# Changing a nanobody against a Xanthomonadales thioesterase domain-containing protein

Target, the thioesterase domain-containing protein: MTRVVFETVLEVRWRDLDAFNHVNNASYLGYIEEARVRWFKSLSHDWAGETAAPIMAAVAVNYRRPINWPETVRVELFAERIGGKSLTLGHRILAAGDEATLYCDGHTVLVWVDRGGQSVPLPENVRAACA

Starting nanobody: QVQLVESGGGLVQAGGSLRLSCAASGRNLDLYVIGWFRQAPGKEREFVAAIYLDNDVAYYADSVKGRFTISRDNAKNTVYLQMNSLKPEDTAVYYCAARPLRGRTGTSPESFAYWGQGTQVTVSS

Computed backbone of the complex, before any changes:
């Protein structure tokens, strides 16, 4: 399954680096999260006002190549598994416009909960975007 | 759903500069990538530069890095390609193209759904 549900590009910031001009491993999660938030924003004008929110239940990150500065990365998101109340959202981080340079792949498992912490069905706009 | 009109092509001496414009219209343009491609006689279309309209971040082919700049005027939905230090090898028809932030991705011409008519750029020695 390789249909991208959303992609975005990010410029690596100097502050993302370790002392050896490599993006810190934790910063990869930041790039993935930024892409995810941008995707939700693209699905709803007032996405932050929703009464149900996704929480991260699990994440896997495979570090394929170090990212150096300066660099522009492309983050692709795709639906790996669509459940009733959960979504496994795959990710790839690549050099922008260069399909041969893969920095990172993996997935995030998201579960939707209401304000009381009870799991709820996926929002219809999220389900539709993944279909 | 997206319409693109290029302008600004012409004849220029090597070492010179030229600015191309791509006027874009359509719904939800901020969810698109606008790119420039070029096609020299007898060659396939090749990627030149792209700009993501949701965040104005740009990317360039290696052959044009440092010489070309892609930018945007948000008020007019116009994307520009500033071409400096032009070489005879830059001679081509330049096309503006668009694709959404989903589905096919990357810089292949096949990933772009909408195309302009093209504008000729000729760089003389």

The site lies mostly on the target's strands. From CDR2, binder Tyr52, Asn55 and Val57 gather around target Val9, while binder Tyr59 meets a target loop. CDR3 runs along target Val4 to Glu7 and reaches Arg74 and Glu76. From CDR1, binder Leu31 touches target Ser42 on a helix.

All structures and binding outcomes here are predictions from a modelled interface, not measurements. Numbering is sequential along each chain rather than by an antibody scheme. Each mutant is made from, and compared with, the parent sequence, meaning the best nanobody so far.

1. Q: Up, down, or flat: predicted binding after valine 57 to arginine and glycine 103 to tyrosine?

A: Far down. In the parent sequence, Val57 rests against target Val9 and Glu11, and binder Gly103 forms a backbone hydrogen bond with target Val4. The mutant cannot be placed reliably, perhaps because the larger side chains crowd these strands.

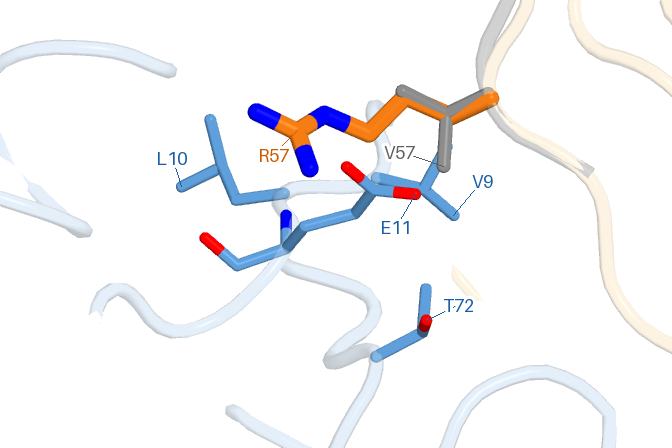
Valine 57 to arginine, overlaid on the parent pose near target Val9 and Glu11, with the old side chain gray, the new orange and target residues blue. Dashes in these pictures mark polar contacts in a single prediction; a bond that most other predictions lack is treated as absent in the text.

2. Q: Does changing aspartate 54 to glycine and threonine 107 to valine favour modelled binding or disfavour it?

A: Neither, it seems. Binder Asp54 only grazes the target, so little contact is lost. Binder Val107 gains packing against target Asp98 and Glu99, and both its backbone and neighbouring Ser108's bond to Glu99, without evident benefit. Neither change is kept.

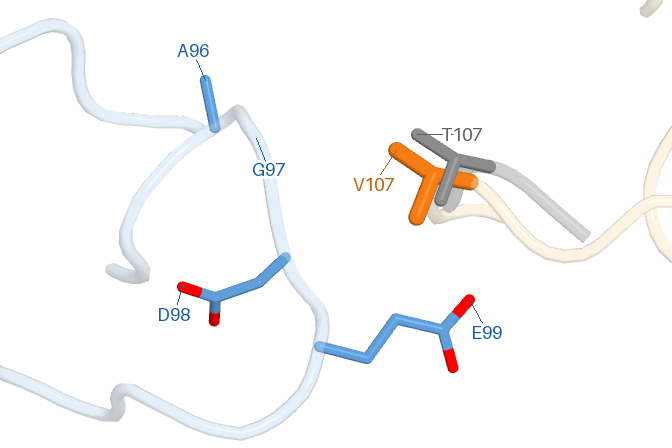
Threonine 107 to valine beside target Ala96 to Glu99.

3. Q: Is the predicted effect of tyrosine 59 to tryptophan with threonine 105 to asparagine beneficial, detrimental, or neutral?

A: Strongly detrimental. Binder Tyr59 lies against target Ala96 and Gly97, while binder Thr105 hydrogen-bonds to target Arg74 and Glu76. No dependable pose emerges for the mutant, suggesting that size matters even when aromatic or polar character is preserved.

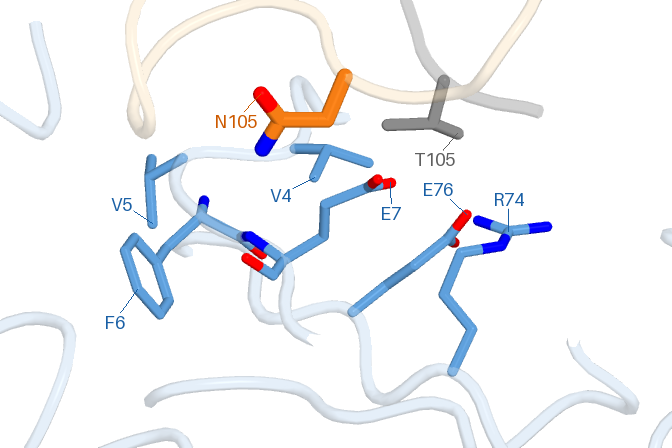
Threonine 105 to asparagine near target Val4, Glu7, Arg74 and Glu76.

4. Q: Is the mutant with tyrosine 59 to arginine and arginine 99 to phenylalanine predicted to bind more strongly?

A: No, far more weakly, and its placement is uncertain. It gives up both binder Tyr59's ring and binder Arg99's salt bridge to target Glu7. Either loss could be responsible.

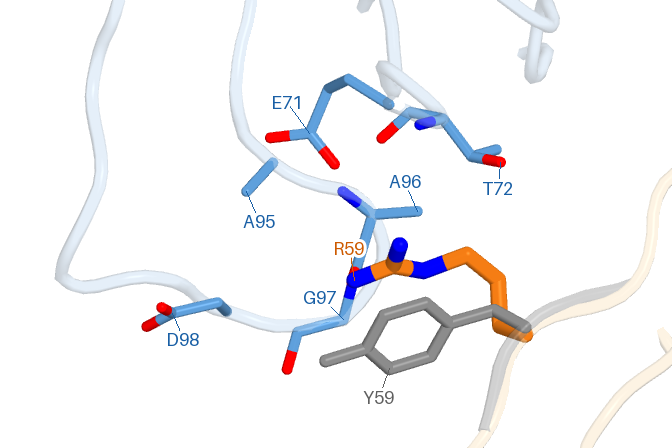
Tyrosine 59 to arginine, overlaid on the parent pose near target Ala96 and Gly97.

5. Q: Up, down, or flat: computed binding after alanine 58 to leucine and leucine 101 to lysine?

A: Down. Binder position 58 makes no steady contact either way. Binder Lys101 still touches target Phe6 and keeps the backbone bond to Glu7, but stops packing against that glutamate, while binder Val57 loses target Glu11. Thinner packing may explain the decline.

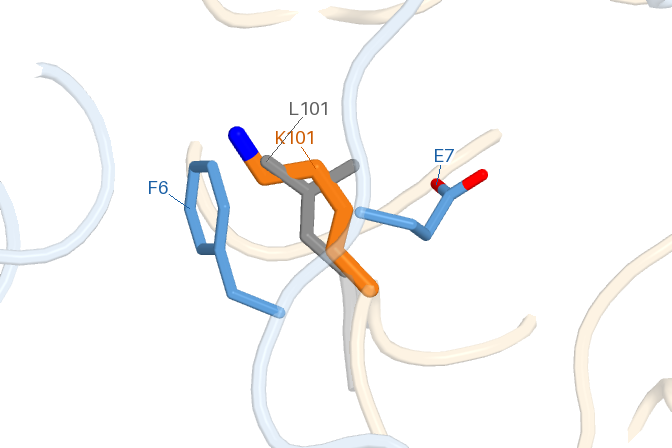
Leucine 101 to lysine beside target Phe6 and Glu7.

6. Q: Does changing tyrosine 52 to phenylalanine and threonine 105 to histidine favour predicted binding or disfavour it?

A: It disfavours it greatly, leaving no trustworthy pose. Both changes remove hydroxyls from hydrogen-bonding residues: binder Tyr52 partners target Glu7, and binder Thr105 partners target Arg74 and Glu76. This charged patch may depend on one or both.

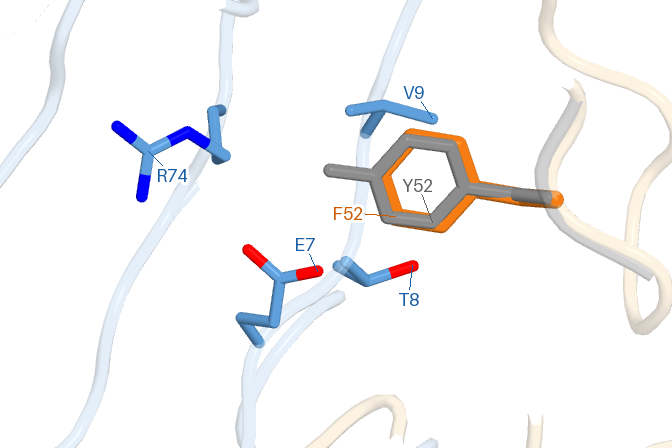
Tyrosine 52 to phenylalanine, overlaid on the parent pose near target Glu7, Thr8 and Val9.

7. Q: Which prediction fits tyrosine 52 to glutamate with alanine 58 to leucine: beneficial, detrimental, or neutral?

A: Severely detrimental. Binder Tyr52 covers target Glu7, Thr8 and Val9, and glutamate would replace its ring with a negative charge near Glu7. Repulsion is plausible, although the pose is unresolved and binder Leu58 may contribute.

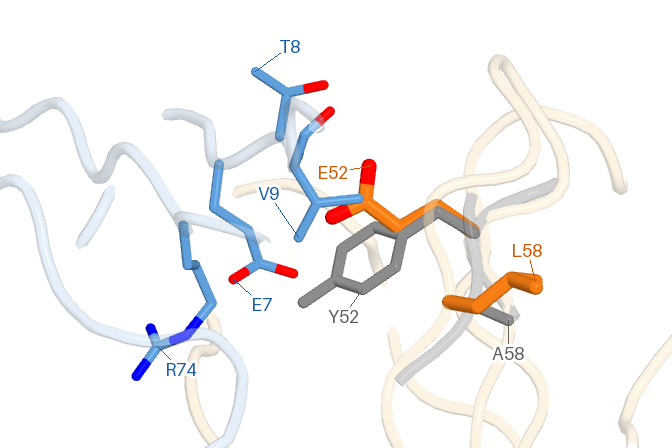
Tyrosine 52 to glutamate and alanine 58 to leucine, overlaid on the parent pose with target Glu7 to Val9.

8. Q: Is stronger binding expected from tyrosine 59 to asparagine with glycine 106 to leucine?

A: No, much weaker binding, with no reliable placement. Asparagine offers less surface than tyrosine to target Ala96 and Gly97. Binder Gly106 skims target Arg74 and Glu99, where leucine may lack room.

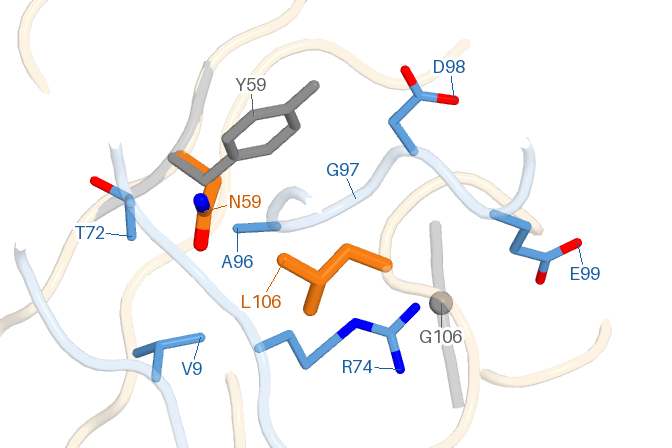
Tyrosine 59 to asparagine and glycine 106 to leucine, overlaid on the parent pose near target Arg74 and Ala96 to Glu99.

9. Q: Up, down, or flat: modelled binding after arginine 102 to lysine and threonine 107 to isoleucine?

A: Up. Binder Lys102 keeps arginine's packing against target Val5 without its close approach to target Arg3, probably easing repulsion. Binder Ile107 adds packing against target Gly97 and bonds through its backbone to Glu99, though binder Tyr52 loses target Thr8. Either change may help, and this mutant becomes the parent sequence.

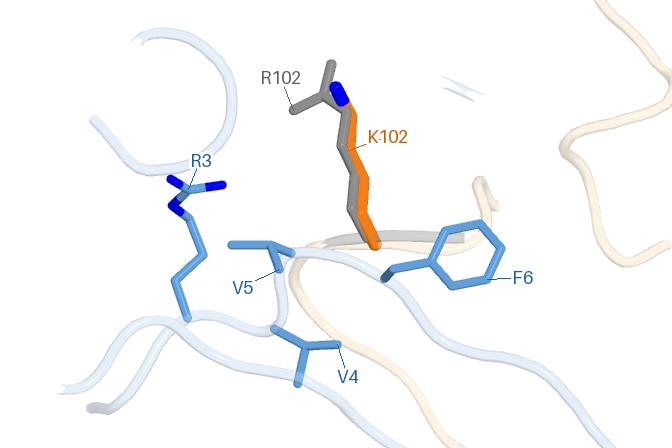
Arginine 102 to lysine near target Arg3 and Val5.

10. Q: Does changing tyrosine 52 to serine and glycine 106 to glutamate favour computed binding or disfavour it?

A: It disfavours it heavily. Serine is probably too short to reproduce binder Tyr52's contacts with target Glu7 and Val9. Binder Glu106 would also bring negative charge near target Glu7 and Glu99, but the pose is too uncertain to confirm either explanation.

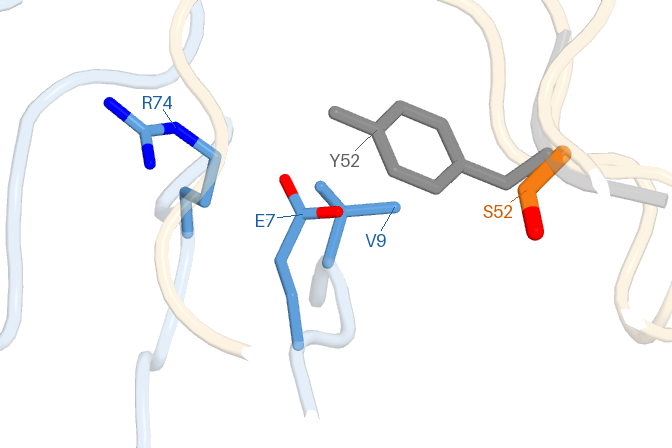
Tyrosine 52 to serine, overlaid on the parent pose near target Glu7, Val9 and Arg74.

11. Q: Is leucine 101 to methionine with glycine 106 to serine predicted to be beneficial, detrimental, or neutral?

A: Very detrimental, with no settled pose. Methionine may fit target Phe6 less well than branched leucine does, or binder position 106 may need glycine's small size and backbone freedom.

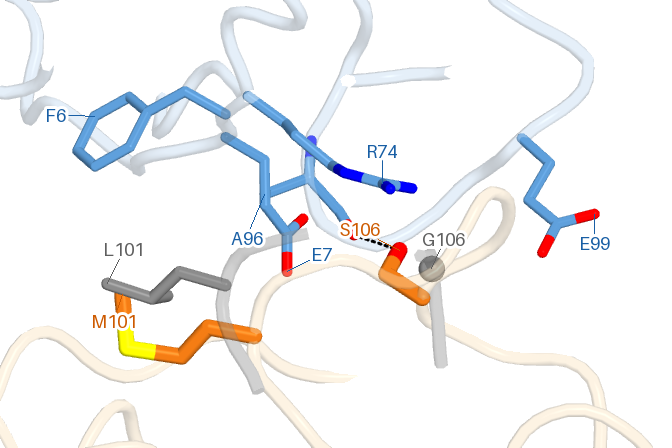
Leucine 101 to methionine and glycine 106 to serine with target Phe6, Glu7, Arg74 and Glu99.

12. Q: Is the mutant with valine 57 to isoleucine and isoleucine 107 to threonine predicted to bind more strongly?

A: No, it appears comparable. Binder Ile57 adds contact with target Leu10, and binder Tyr52 regains target Thr8. Binder Thr107, however, gives up the packing against target Gly97 and the bond to Glu99. Gains and losses may cancel, and the parent sequence stays.

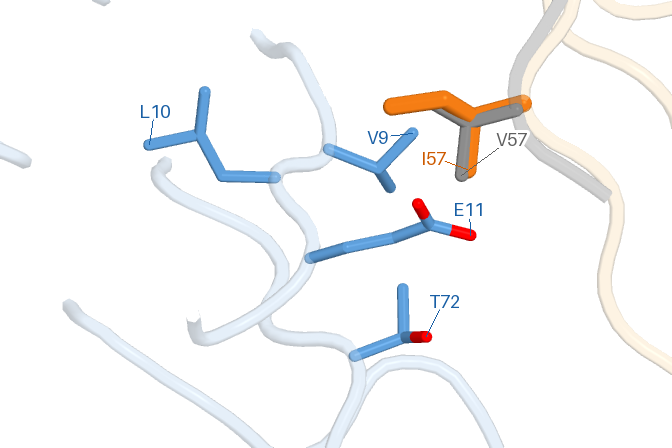
Valine 57 to isoleucine beside target Val9, Leu10 and Glu11.

13. Q: Up, down, or flat: expected binding after alanine 58 to leucine and glycine 103 to serine?

A: Sharply down, without a credible pose. Serine may distort the turn that lets binder Gly103 bond to target Val4's backbone. Mutant 5 retains a pose with binder Leu58, which casts suspicion on the serine without isolating it.

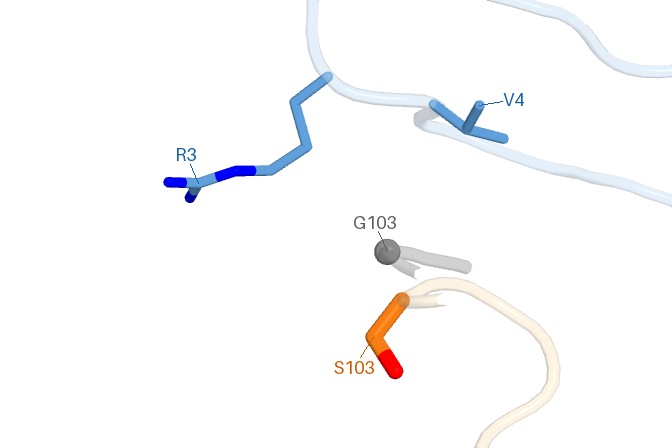
Glycine 103 to serine beside target Arg3 and Val4.

14. Q: Does changing lysine 102 to aspartate and glycine 106 to serine favour predicted binding or disfavour it?

A: It disfavours it strongly, and the nanobody adopts a different pose. Binder Lys102's packing against target Val5 gives way to a backbone hydrogen bond from Asp102 to target His107, while binder Ser106 has no steady contact. Either change may disturb CDR3's fit.

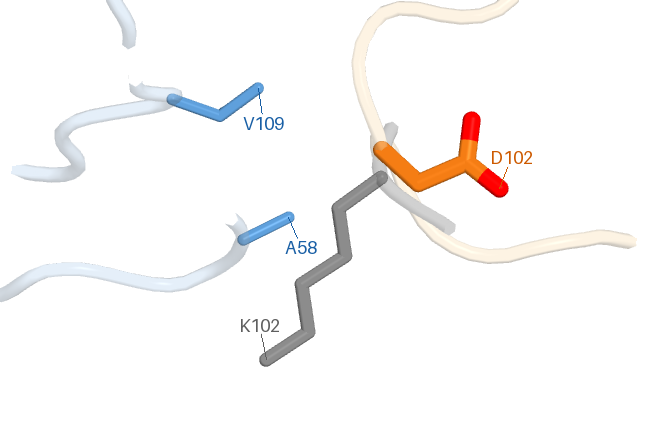
Lysine 102 to aspartate, with the parent overlaid on the new pose near target Ala58 and Val109.

15. Q: Which prediction fits threonine 105 to serine with isoleucine 107 to asparagine: beneficial, detrimental, or neutral?

A: Beneficial. Binder Ser105 stops packing against target Glu7 but retains a hydroxyl and the bonds to target Arg74 and Glu76. Binder Asn107 keeps the backbone bond to target Glu99, packs against it, and adds a hydrogen bond to target Ala96's backbone, so an amide plausibly suits this loop. Elsewhere, binder Tyr52 regains target Thr8, while binder Arg99 nears the like-charged target Arg74. Both changes enter the parent sequence, their separate effects unknown.

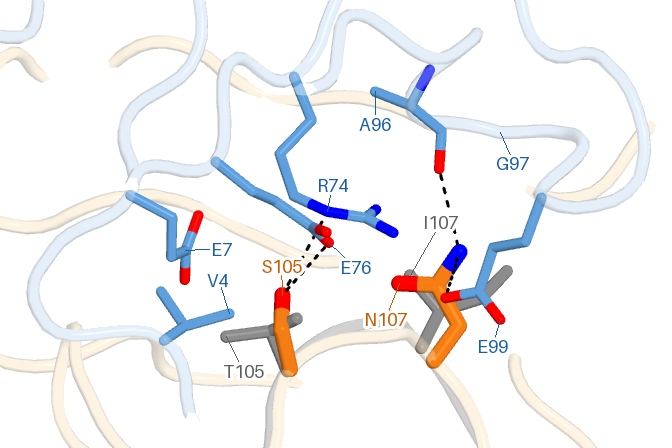
Threonine 105 to serine and isoleucine 107 to asparagine with target Arg74, Glu76, Ala96 and Glu99.

16. Q: Is the mutant with isoleucine 34 to valine and alanine 58 to asparagine predicted to bind more strongly?

A: Yes, it appears so, and both changes are kept. Before and after, binder position 34 has no steady contact and position 58 only brushes target Thr72. Binder Leu31 recovers contact with target Ser42, but the changed residues' own contacts do not explain the gain.

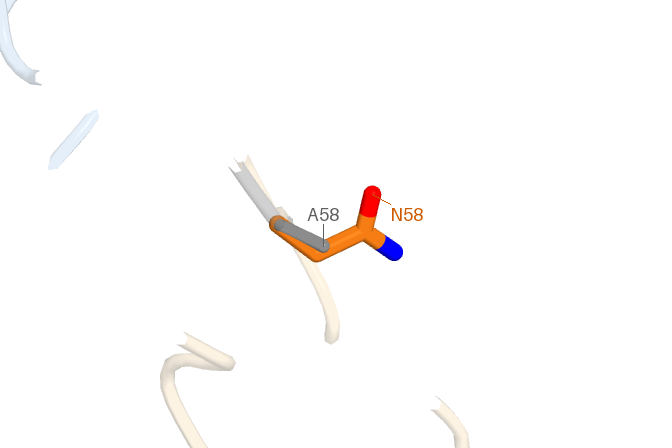
Alanine 58 to asparagine, with no target residue close enough to be drawn.

Mutant 16 is the best overall, with a confidently modelled interface and far better predicted binding than the start. It carries Val34, Asn58, Lys102, Ser105 and Asn107.

Final nanobody: QVQLVESGGGLVQAGGSLRLSCAASGRNLDLYVVGWFRQAPGKEREFVAAIYLDNDVNYYADSVKGRFTISRDNAKNTVYLQMNSLKPEDTAVYYCAARPLKGRSGNSPESFAYWGQGTQVTVSS

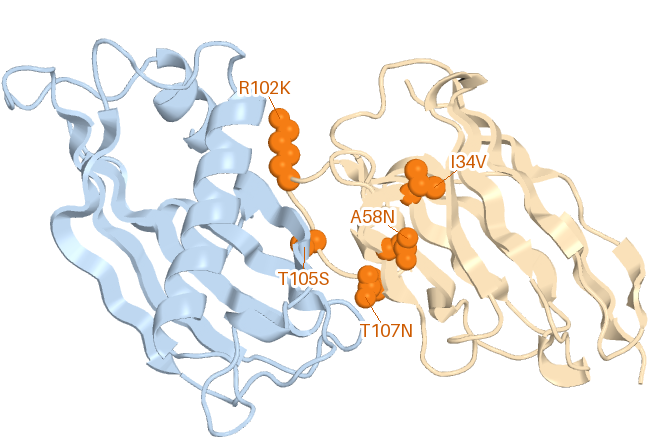
The final complex, with the target pale blue, the binder pale orange and side chains that differ from the start as orange spheres.

The predictions favour a binder that follows the target's strand from Val4 to Glu11. Target Glu7 is central, receiving a hydrogen bond from binder Tyr52, a salt bridge from Arg99 and a backbone bond from Leu101. Around it, binder Val57 and Leu101 supply hydrophobic packing, Tyr59 an aromatic surface, and Asn55 hydrogen bonds. The favoured combination also has lysine at binder position 102 against target Val5, a small hydroxyl at 105 for target Arg74 and Glu76, and an amide at 107 for the target's Ala96 loop.

Although every change is tested in a pair, the predictions argue against replacing binder Tyr52, Tyr59, Arg99 or Leu101, removing the hydroxyl at 105, putting leucine at 58, or adding side chains at Gly103 and Gly106.